Notes on a Minibinder for an Acyl Carrier Protein

The target is an acyl carrier protein from Pseudomonas, a small protein that carries growing fatty acid chains. The site poses a mixed chemical problem: greasy side chains lie among many acidic ones. A binder must cover the grease with nonpolar surface while answering the acids with positive charge.

Target sequence: MDKADISSRIKEIIANKVGVPEGDVSEKSRFIDDLGADSLDLVELMMAVEDEFETVITDDEAESIKTVGQAIDLIFTKAR

Starting binder, a minibinder of 81 residues: PPPAGNHTPAERAEADHLFFRLLWRAPKLLQEIKRAGGGASDETVREFAESVRQLRSIVERFGDNEALRRTFRKLRERIAQ

In silico complex, binder last:
Amino acid sequence: MDKADISSRIKEIIANKVGVPEGDVSEKSRFIDDLGADSLDLVELMMAVEDEFETVITDDEAESIKTVGQAIDLIFTKAR
Amino acid sequence: PPPAGNHTPAERAEADHLFFRLLWRAPKLLQEIKRAGGGASDETVREFAESVRQLRSIVERFGDNEALRRTFRKLRERIAQ
């Protein structure tokens, strides 16, 4: 699974959850500051990401994620 | 009554961290309960209730933190459907 595929799938999940067009989601987008998510939205997004990629994200990892790119990088690391 | 306004920055940071840990756990437990359609174990239901109780306690202790209150209210809305 390559990073571009991971990026596309994660951006789709985010766009659906926060209600923005997928094209408005970039790797530099900050979940809270840019996309209007609160901590509960972030938790629910990460749960959806866990389900999509059949992986486990720890609470420490989830707490460290501030941007879309960080979420993509985390999943790419776990897929290796 | 919340002891708002007399917390140190370190105490507030610890509360934010604990709140996030509970917030990571509680929605997962809620999802499990909803997927089980009444068949969730007593342990799962008890852990969920305890998580919600602890989240409320933090919100009450740090009553001047509007972000915690807003987030907890949103979780309660999720619980109610």

Every structure and every binding outcome below was computed, and none was measured at the bench.

In the starting model, the binder's first helix did most of the work. Its Phe20, Leu23, Trp24 and Pro27 covered a nonpolar patch that included target Leu40, Val43, Met47 and Ala62. Binder Lys28 and Arg35 paired with target Glu50 and Asp51. From the third helix, Lys74 paired with target Asp38 and Asp41, and Arg78 with target Glu44. Each candidate below was built on the parent, the best design so far, and replaced it only if it came out ahead.

1. The first candidate carried four replacements: R21Q, K28I, R35G and R78Q. It came out far behind the parent in the prediction, and the parent stayed. In the parent, Arg21 lay against target Asp59, while Lys28, Arg35 and Arg78 paired with target Glu50, Asp51 and Glu44. Arg78 also sat near target Lys17, a like charge. The new model gave no reliable placement, so its contacts cannot be read. Removing four positive charges facing an acidic surface probably hurt, though their shares are unknown.

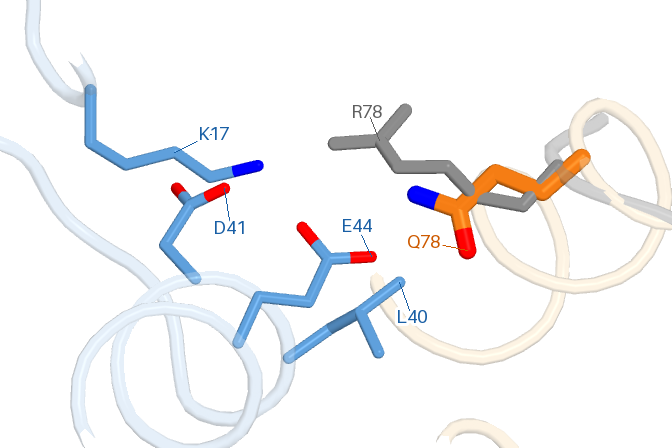
Replacement R78Q near target Lys17, Leu40, Asp41 and Glu44, laid onto the earlier design's pose, with the old side chain gray, the new one orange and the target's residues blue. Each close-up shows one of several predicted models, with close polar atoms joined by dashes; the text follows the consensus of the predictions, so the two can differ.

2. Next came R21F, on the first helix, with K74V, on the third. The pair was predicted to be damaging, so the parent was kept. Phe21 still touched target Asp59 and added Glu63. Val74 touched target Leu40, Val43 and Glu44 but lost Lys74's charge pairs with Asp38 and Asp41. The pose also shifted: binder Asp16 gained hydrogen bonds to target Ser39, while His17 lost its hydrogen bond to target Glu63. The lost charge pairs are a likely part of the cause.

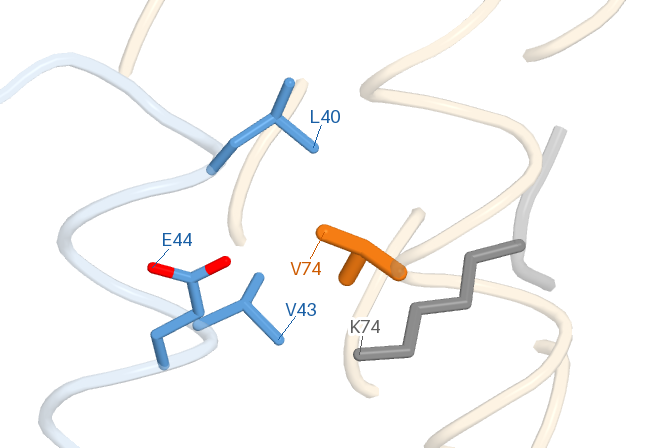
Replacement K74V near target Leu40, Val43 and Glu44, with the old binder laid onto the new pose.

3. This candidate combined L23F, Q31M and L75N. It fell far behind in the prediction, and the parent was unchanged. Leu23 had rested on target Ser39, Leu40 and Val43, Gln31 on Met47, and Leu75, from the third helix, on Leu40. No trustworthy pose emerged for the new side chains. Asn75 offered a polar group to a greasy neighbor, which may have contributed, but the trio cannot be separated.

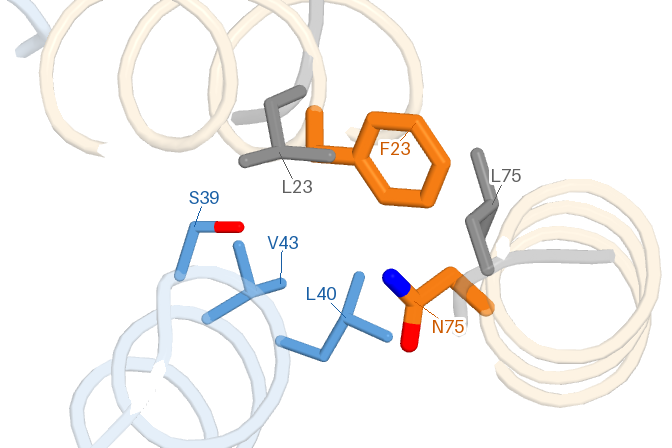
Replacements L23F and L75N near target Ser39, Leu40 and Val43.

4. Two replacements away from the contact surface followed: L29A on the first helix and V45I on the second. Together they came out behind in the prediction, and neither was carried forward. Neither position held a steady target contact before or after. The contacts therefore offer no explanation, and the result does not say which change mattered.

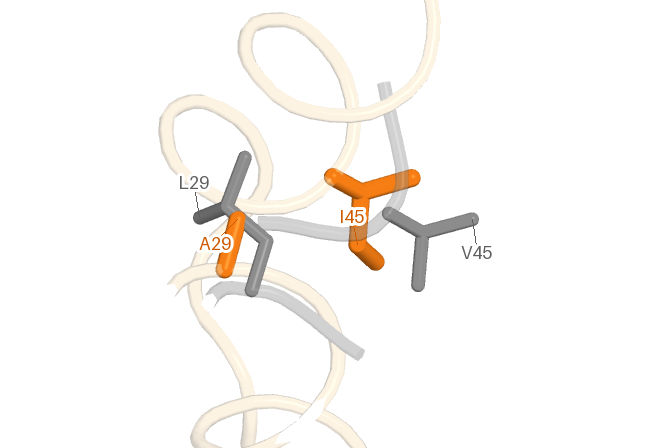
Replacements L29A and V45I, with no target residue close enough to be drawn.

5. Here the set was L23P, P27I, K74A and R78H. The prediction was strongly damaging, and the parent remained. Leu23 and Pro27 had covered target Val43 between them, with Leu23 also on Ser39 and Leu40 and Pro27 on Met47. Lys74 and Arg78 had supplied charge pairs to Asp38, Asp41 and Glu44. The model could not place this candidate with confidence. Proline within a helix usually disturbs it, so L23P is a plausible contributor, not a proven one.

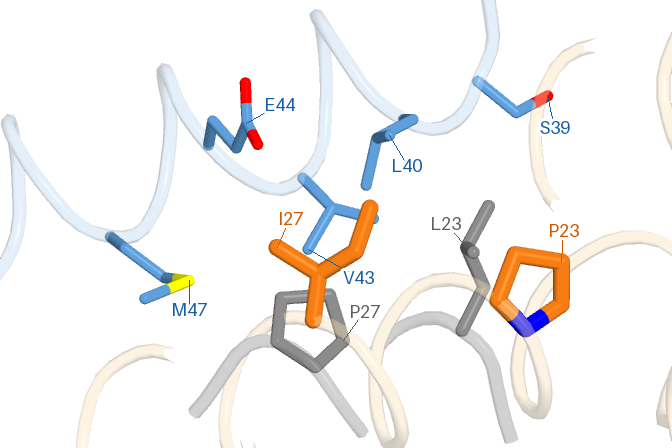
Replacements L23P and P27I near target Ser39, Leu40, Val43, Glu44 and Met47, laid onto the earlier design's pose.

6. F20L, R21P, K28R and Q31N all fell on the first helix. This group, too, was far behind the parent, which was retained. Phe20 had covered target Val43, Ala62 and Glu63; Arg21 had touched Asp59; Lys28 had paired with Glu50; and Gln31 had touched Met47. No dependable pose replaced that arrangement. K28R kept the positive charge, so charge loss there cannot be the reason; another proline in the helix is a likelier suspect.

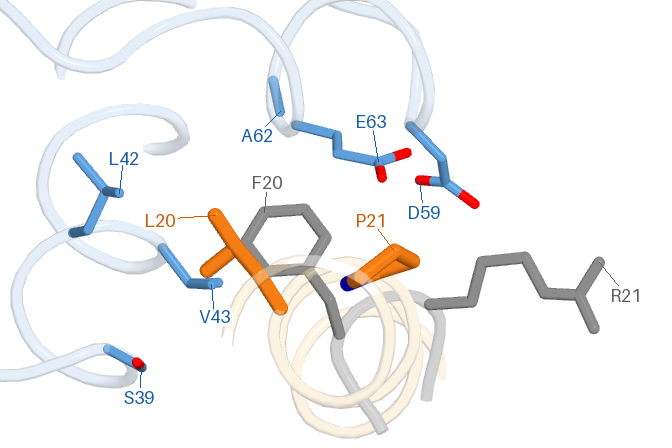
Replacements F20L and R21P near target Ser39, Leu42, Val43, Asp59, Ala62 and Glu63.

7. The next candidate brought together R21A, W24R and L75W. It was predicted to be heavily damaging, leaving the parent in place. Trp24 had the broadest contact of the first helix, reaching target Val43, Met46, Glu50, Ile57, Thr58, Asp59 and Ala62. Arg21 and Leu75 had touched Asp59 and Leu40. The replacement model had no settled pose. Arginine could not supply tryptophan's large aromatic surface, which probably mattered, although two other positions changed as well.

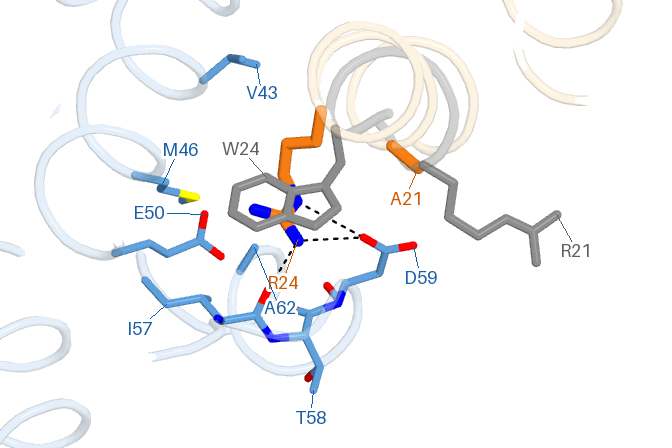
Replacements R21A and W24R near target Val43, Met46, Glu50, Ile57, Thr58, Asp59 and Ala62.

8. E14L and Q31R on the first helix were joined by T71V on the third. This candidate came out ahead in the prediction and became the new parent, carrying all three replacements. Arg31 kept Gln31's contact with target Met47 and added a salt bridge to Asp51. Val71 rested on target Asp38, where Thr71 had made only marginal contact. Position 14 had no steady target contact. The added positive charge at 31 is a reasonable partial explanation.

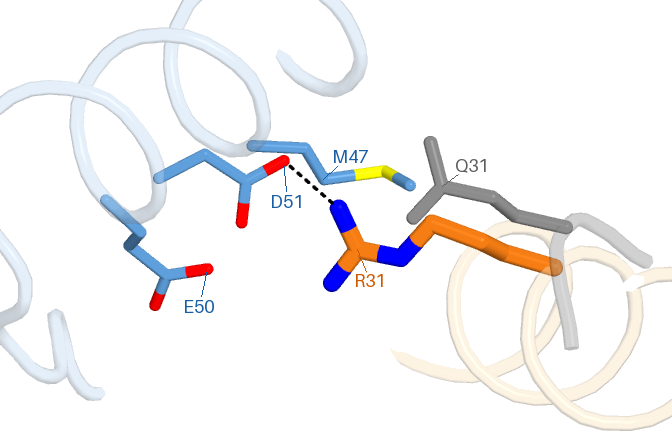
Replacement Q31R near target Met47, Glu50 and Asp51.

9. K74H and R78N were then tried on the third helix. They came out far behind, and the parent held. His74 still touched target Leu40 but lost Lys74's pairs with Asp38 and Asp41. Asn78 touched Met47 but lost Arg78's pair with Glu44. Elsewhere, binder Arg21 gained a salt bridge to target Glu63, while Arg31 lost its contact with Met47. The gains evidently did not make up for the losses, and missing charge pairs are the likeliest reason.

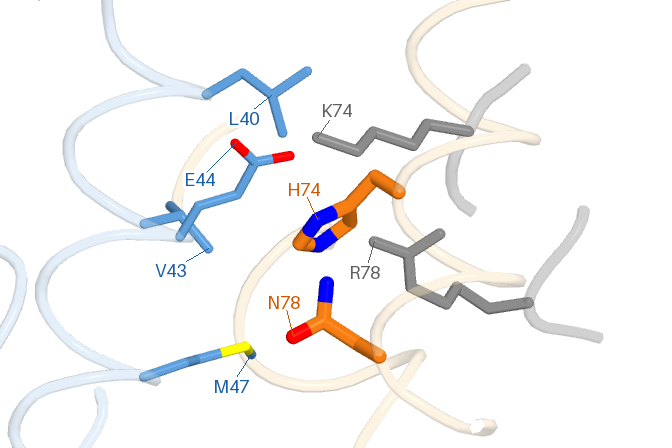
Replacements K74H and R78N near target Leu40, Val43, Glu44 and Met47, with the old binder laid onto the new pose.

10. Only two positions changed here: K28I on the first helix and L75A on the third. The prediction was again strongly damaging, so the parent stayed. Lys28 had touched target Met47 and paired with Glu50, while Leu75 made only slight contact with Leu40. The new pose was too uncertain to read. Isoleucine could not keep the charge pair with Glu50, a probable contributor, but L75A was not tested separately.

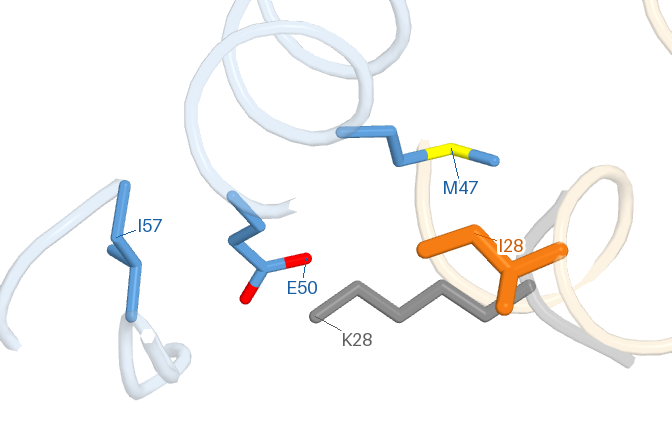
Replacement K28I near target Met47, Glu50 and Ile57, laid onto the earlier design's pose.

11. This candidate held F20Y, R21G, R35I and K74F. It landed far behind in the prediction, with no change of parent. Phe20 had covered target Val43, Ala62 and Glu63. In this parent, Arg21 paired with target Asp59 and Asp60, Arg35 with Asp51, and Lys74 with Asp38 and Asp41. The modelled complex lost its reliable placement. Three positive charges vanished together, which probably weakened the predicted match to the acids; the part played by F20Y is unknown.

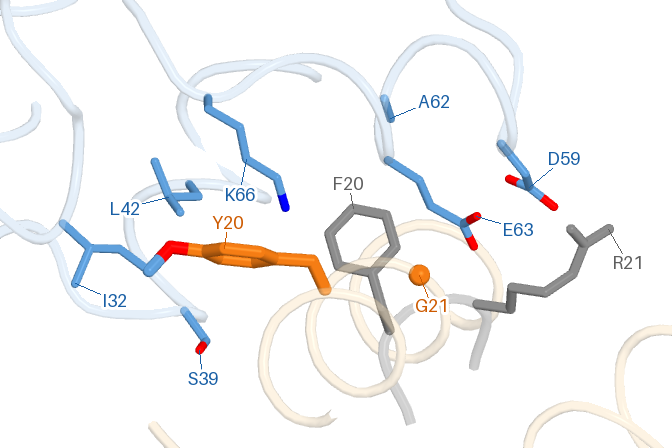
Replacements F20Y and R21G near target Ile32, Ser39, Leu42, Asp59, Ala62, Glu63 and Lys66.

12. L22A on the first helix was paired with R76Q on the third. The pair was predicted to be advantageous, and both replacements passed into the new parent. Neither position had a steady target contact before or after the change. The listed contacts cannot explain the gain, nor can it be assigned to one of the two.

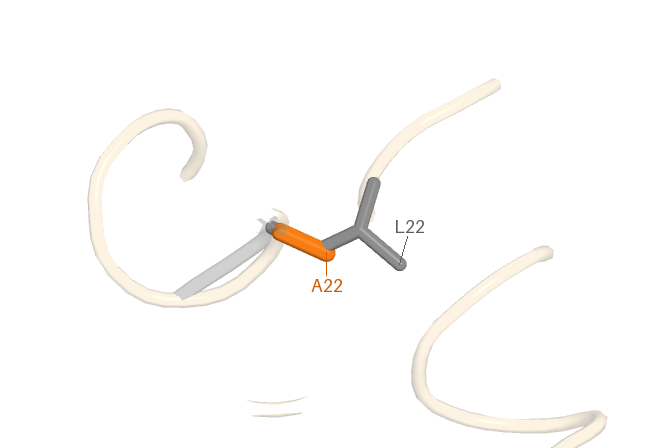
Replacement L22A, with no target residue close enough to be drawn.

13. Next, F20K, R31K, K74E and R78Q were made together. The result was far behind the parent, which carried on. Phe20 had sat on target Val43, Ala62 and Glu63; Arg31 had touched Met47 and paired with Asp51; Lys74 had paired with Asp38 and Asp41; and Arg78 with Glu44. No confident arrangement was found. K74E set a negative charge near two target acids, and repulsion there is a likely contributor among the four.

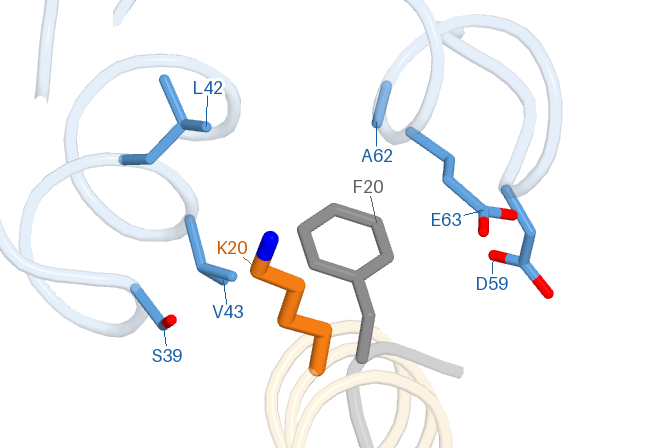
Replacement F20K near target Ser39, Leu42, Val43, Asp59, Ala62 and Glu63.

14. R21I and P27S on the first helix came with E43R and V45I on the second. The four came out ahead in the prediction and all entered the new parent. Ile21 touched target Asp59, but without Arg21's salt bridge. Ser27 kept contact with Met47 and dropped Val43. Trp24 gained contacts with target Met47 and Glu50, and Arg31 gained a hydrogen bond to Met47's backbone. Positions 43 and 45 had no steady target contact. The broader contacts of Trp24 and Arg31 may explain the gain, but its source among the four is unresolved.

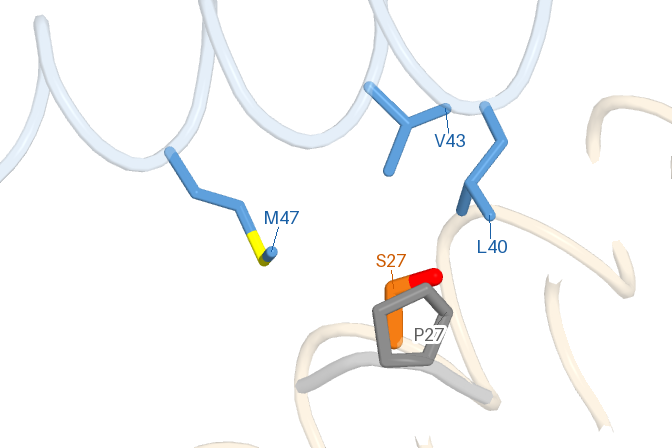
Replacement P27S near target Leu40, Val43 and Met47.

15. F20L was then combined with L75F and R78Y from the third helix. The candidate was predicted to be damaging, and the parent was kept. Leu20 only grazed target Ser39, Val43 and Glu63, where Phe20 had covered Val43, Ala62 and Glu63. Phe75 still rested on Leu40. Tyr78 brushed Glu44 without Arg78's salt bridge. Binder Arg25 gained a pair with target Asp59, yet the total fell short. Lost aromatic cover at 20 and lost charge at 78 are both plausible causes.

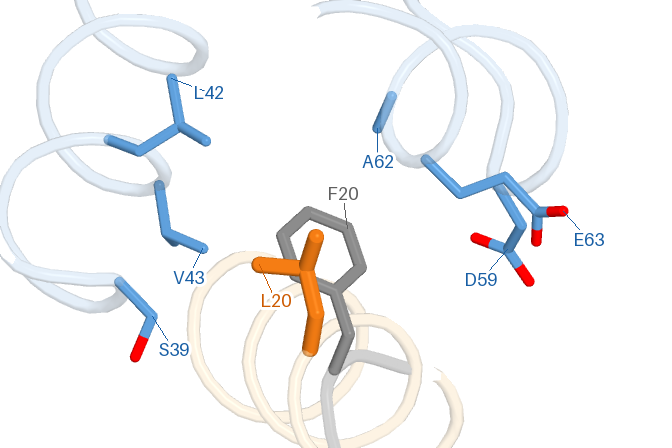
Replacement F20L near target Ser39, Leu42, Val43, Asp59, Ala62 and Glu63.

16. E60R on the second helix and E77R on the third both swapped a negative charge for a positive one. They were predicted to be tolerated, level with the parent, and were not carried forward. Neither position steadily touched the target in either version, which fits the lack of any clear effect.

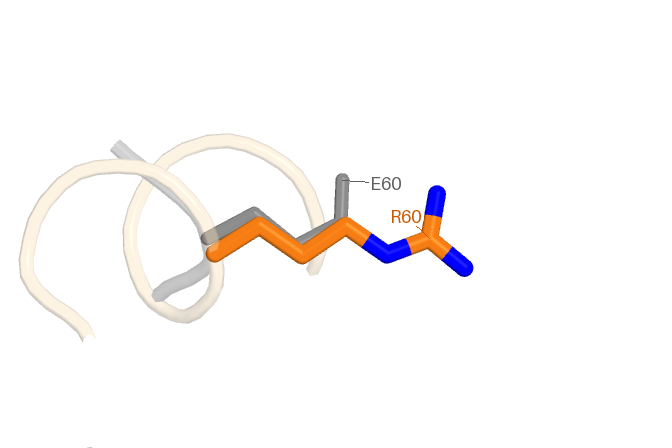
Replacement E60R, with no target residue close enough to be drawn.

17. The last candidate carried I21R, S27E, R31N and V71G. It came out far behind, and the parent stood. Arg21 paired with target Asp59 and Asp60, but Glu27 sat near the like charge of Glu44. Asn31 lost Arg31's salt bridges to Glu50 and Asp51 and its backbone hydrogen bond to Met47. Gly71 gave up Val71's contact with Asp38. The likeliest reasons are the repulsion at 27 and the lost charge at 31, though they were not separated.

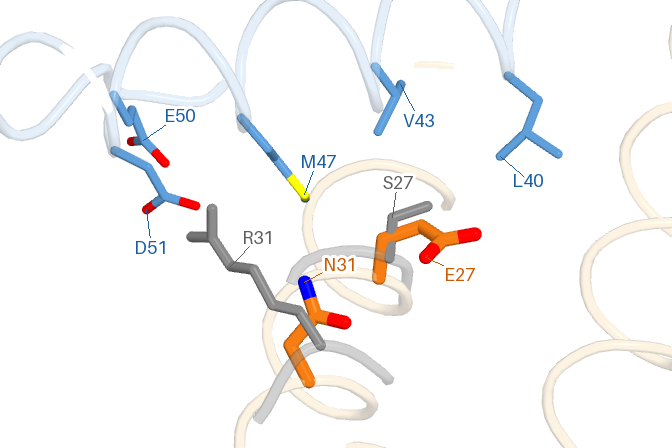
Replacements S27E and R31N near target Leu40, Val43, Met47, Glu50 and Asp51.

The best design was therefore the parent left by candidate 14. It carried E14L, R21I, L22A, P27S, Q31R, E43R, V45I, T71V and R76Q, and was predicted to be far better than the start.

Final sequence: PPPAGNHTPAERALADHLFFIALWRASKLLREIKRAGGGASDRTIREFAESVRQLRSIVERFGDNEALRRVFRKLQERIAQ

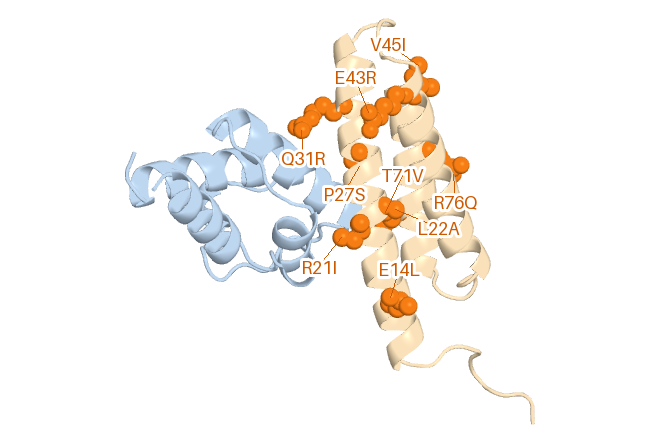
The whole final complex, with the target pale blue, the binder pale orange and the side chains that differ from the start shown as orange spheres.

What this target wants, as far as the predictions favor anything, is a nonpolar center with positive charge around it. On the first helix, they favor keeping phenylalanine at 20, leucine at 23 and tryptophan at 24, facing the patch around target Val43 and Ala62. Every candidate that changed one of these fell behind, though always with other changes present. They also favor lysine at 28 and arginine at 31 and 35, facing target Glu50 and Asp51. On the third helix, they favor lysine at 74 for Asp38 and Asp41, arginine at 78 for Glu44, and leucine at 75 against Leu40.

Positions 21, 27 and 71 call for more caution. Isoleucine, serine and valine there belonged to candidates that came out ahead, but none was tested alone. The predictions give reason to avoid negative charge facing the target's acids, loss of the positive side chains that pair with them, and proline inside the first helix at 21 or 23. Positions without target contact still deserve attention, because the gain with L22A and R76Q had no explanation at the interface.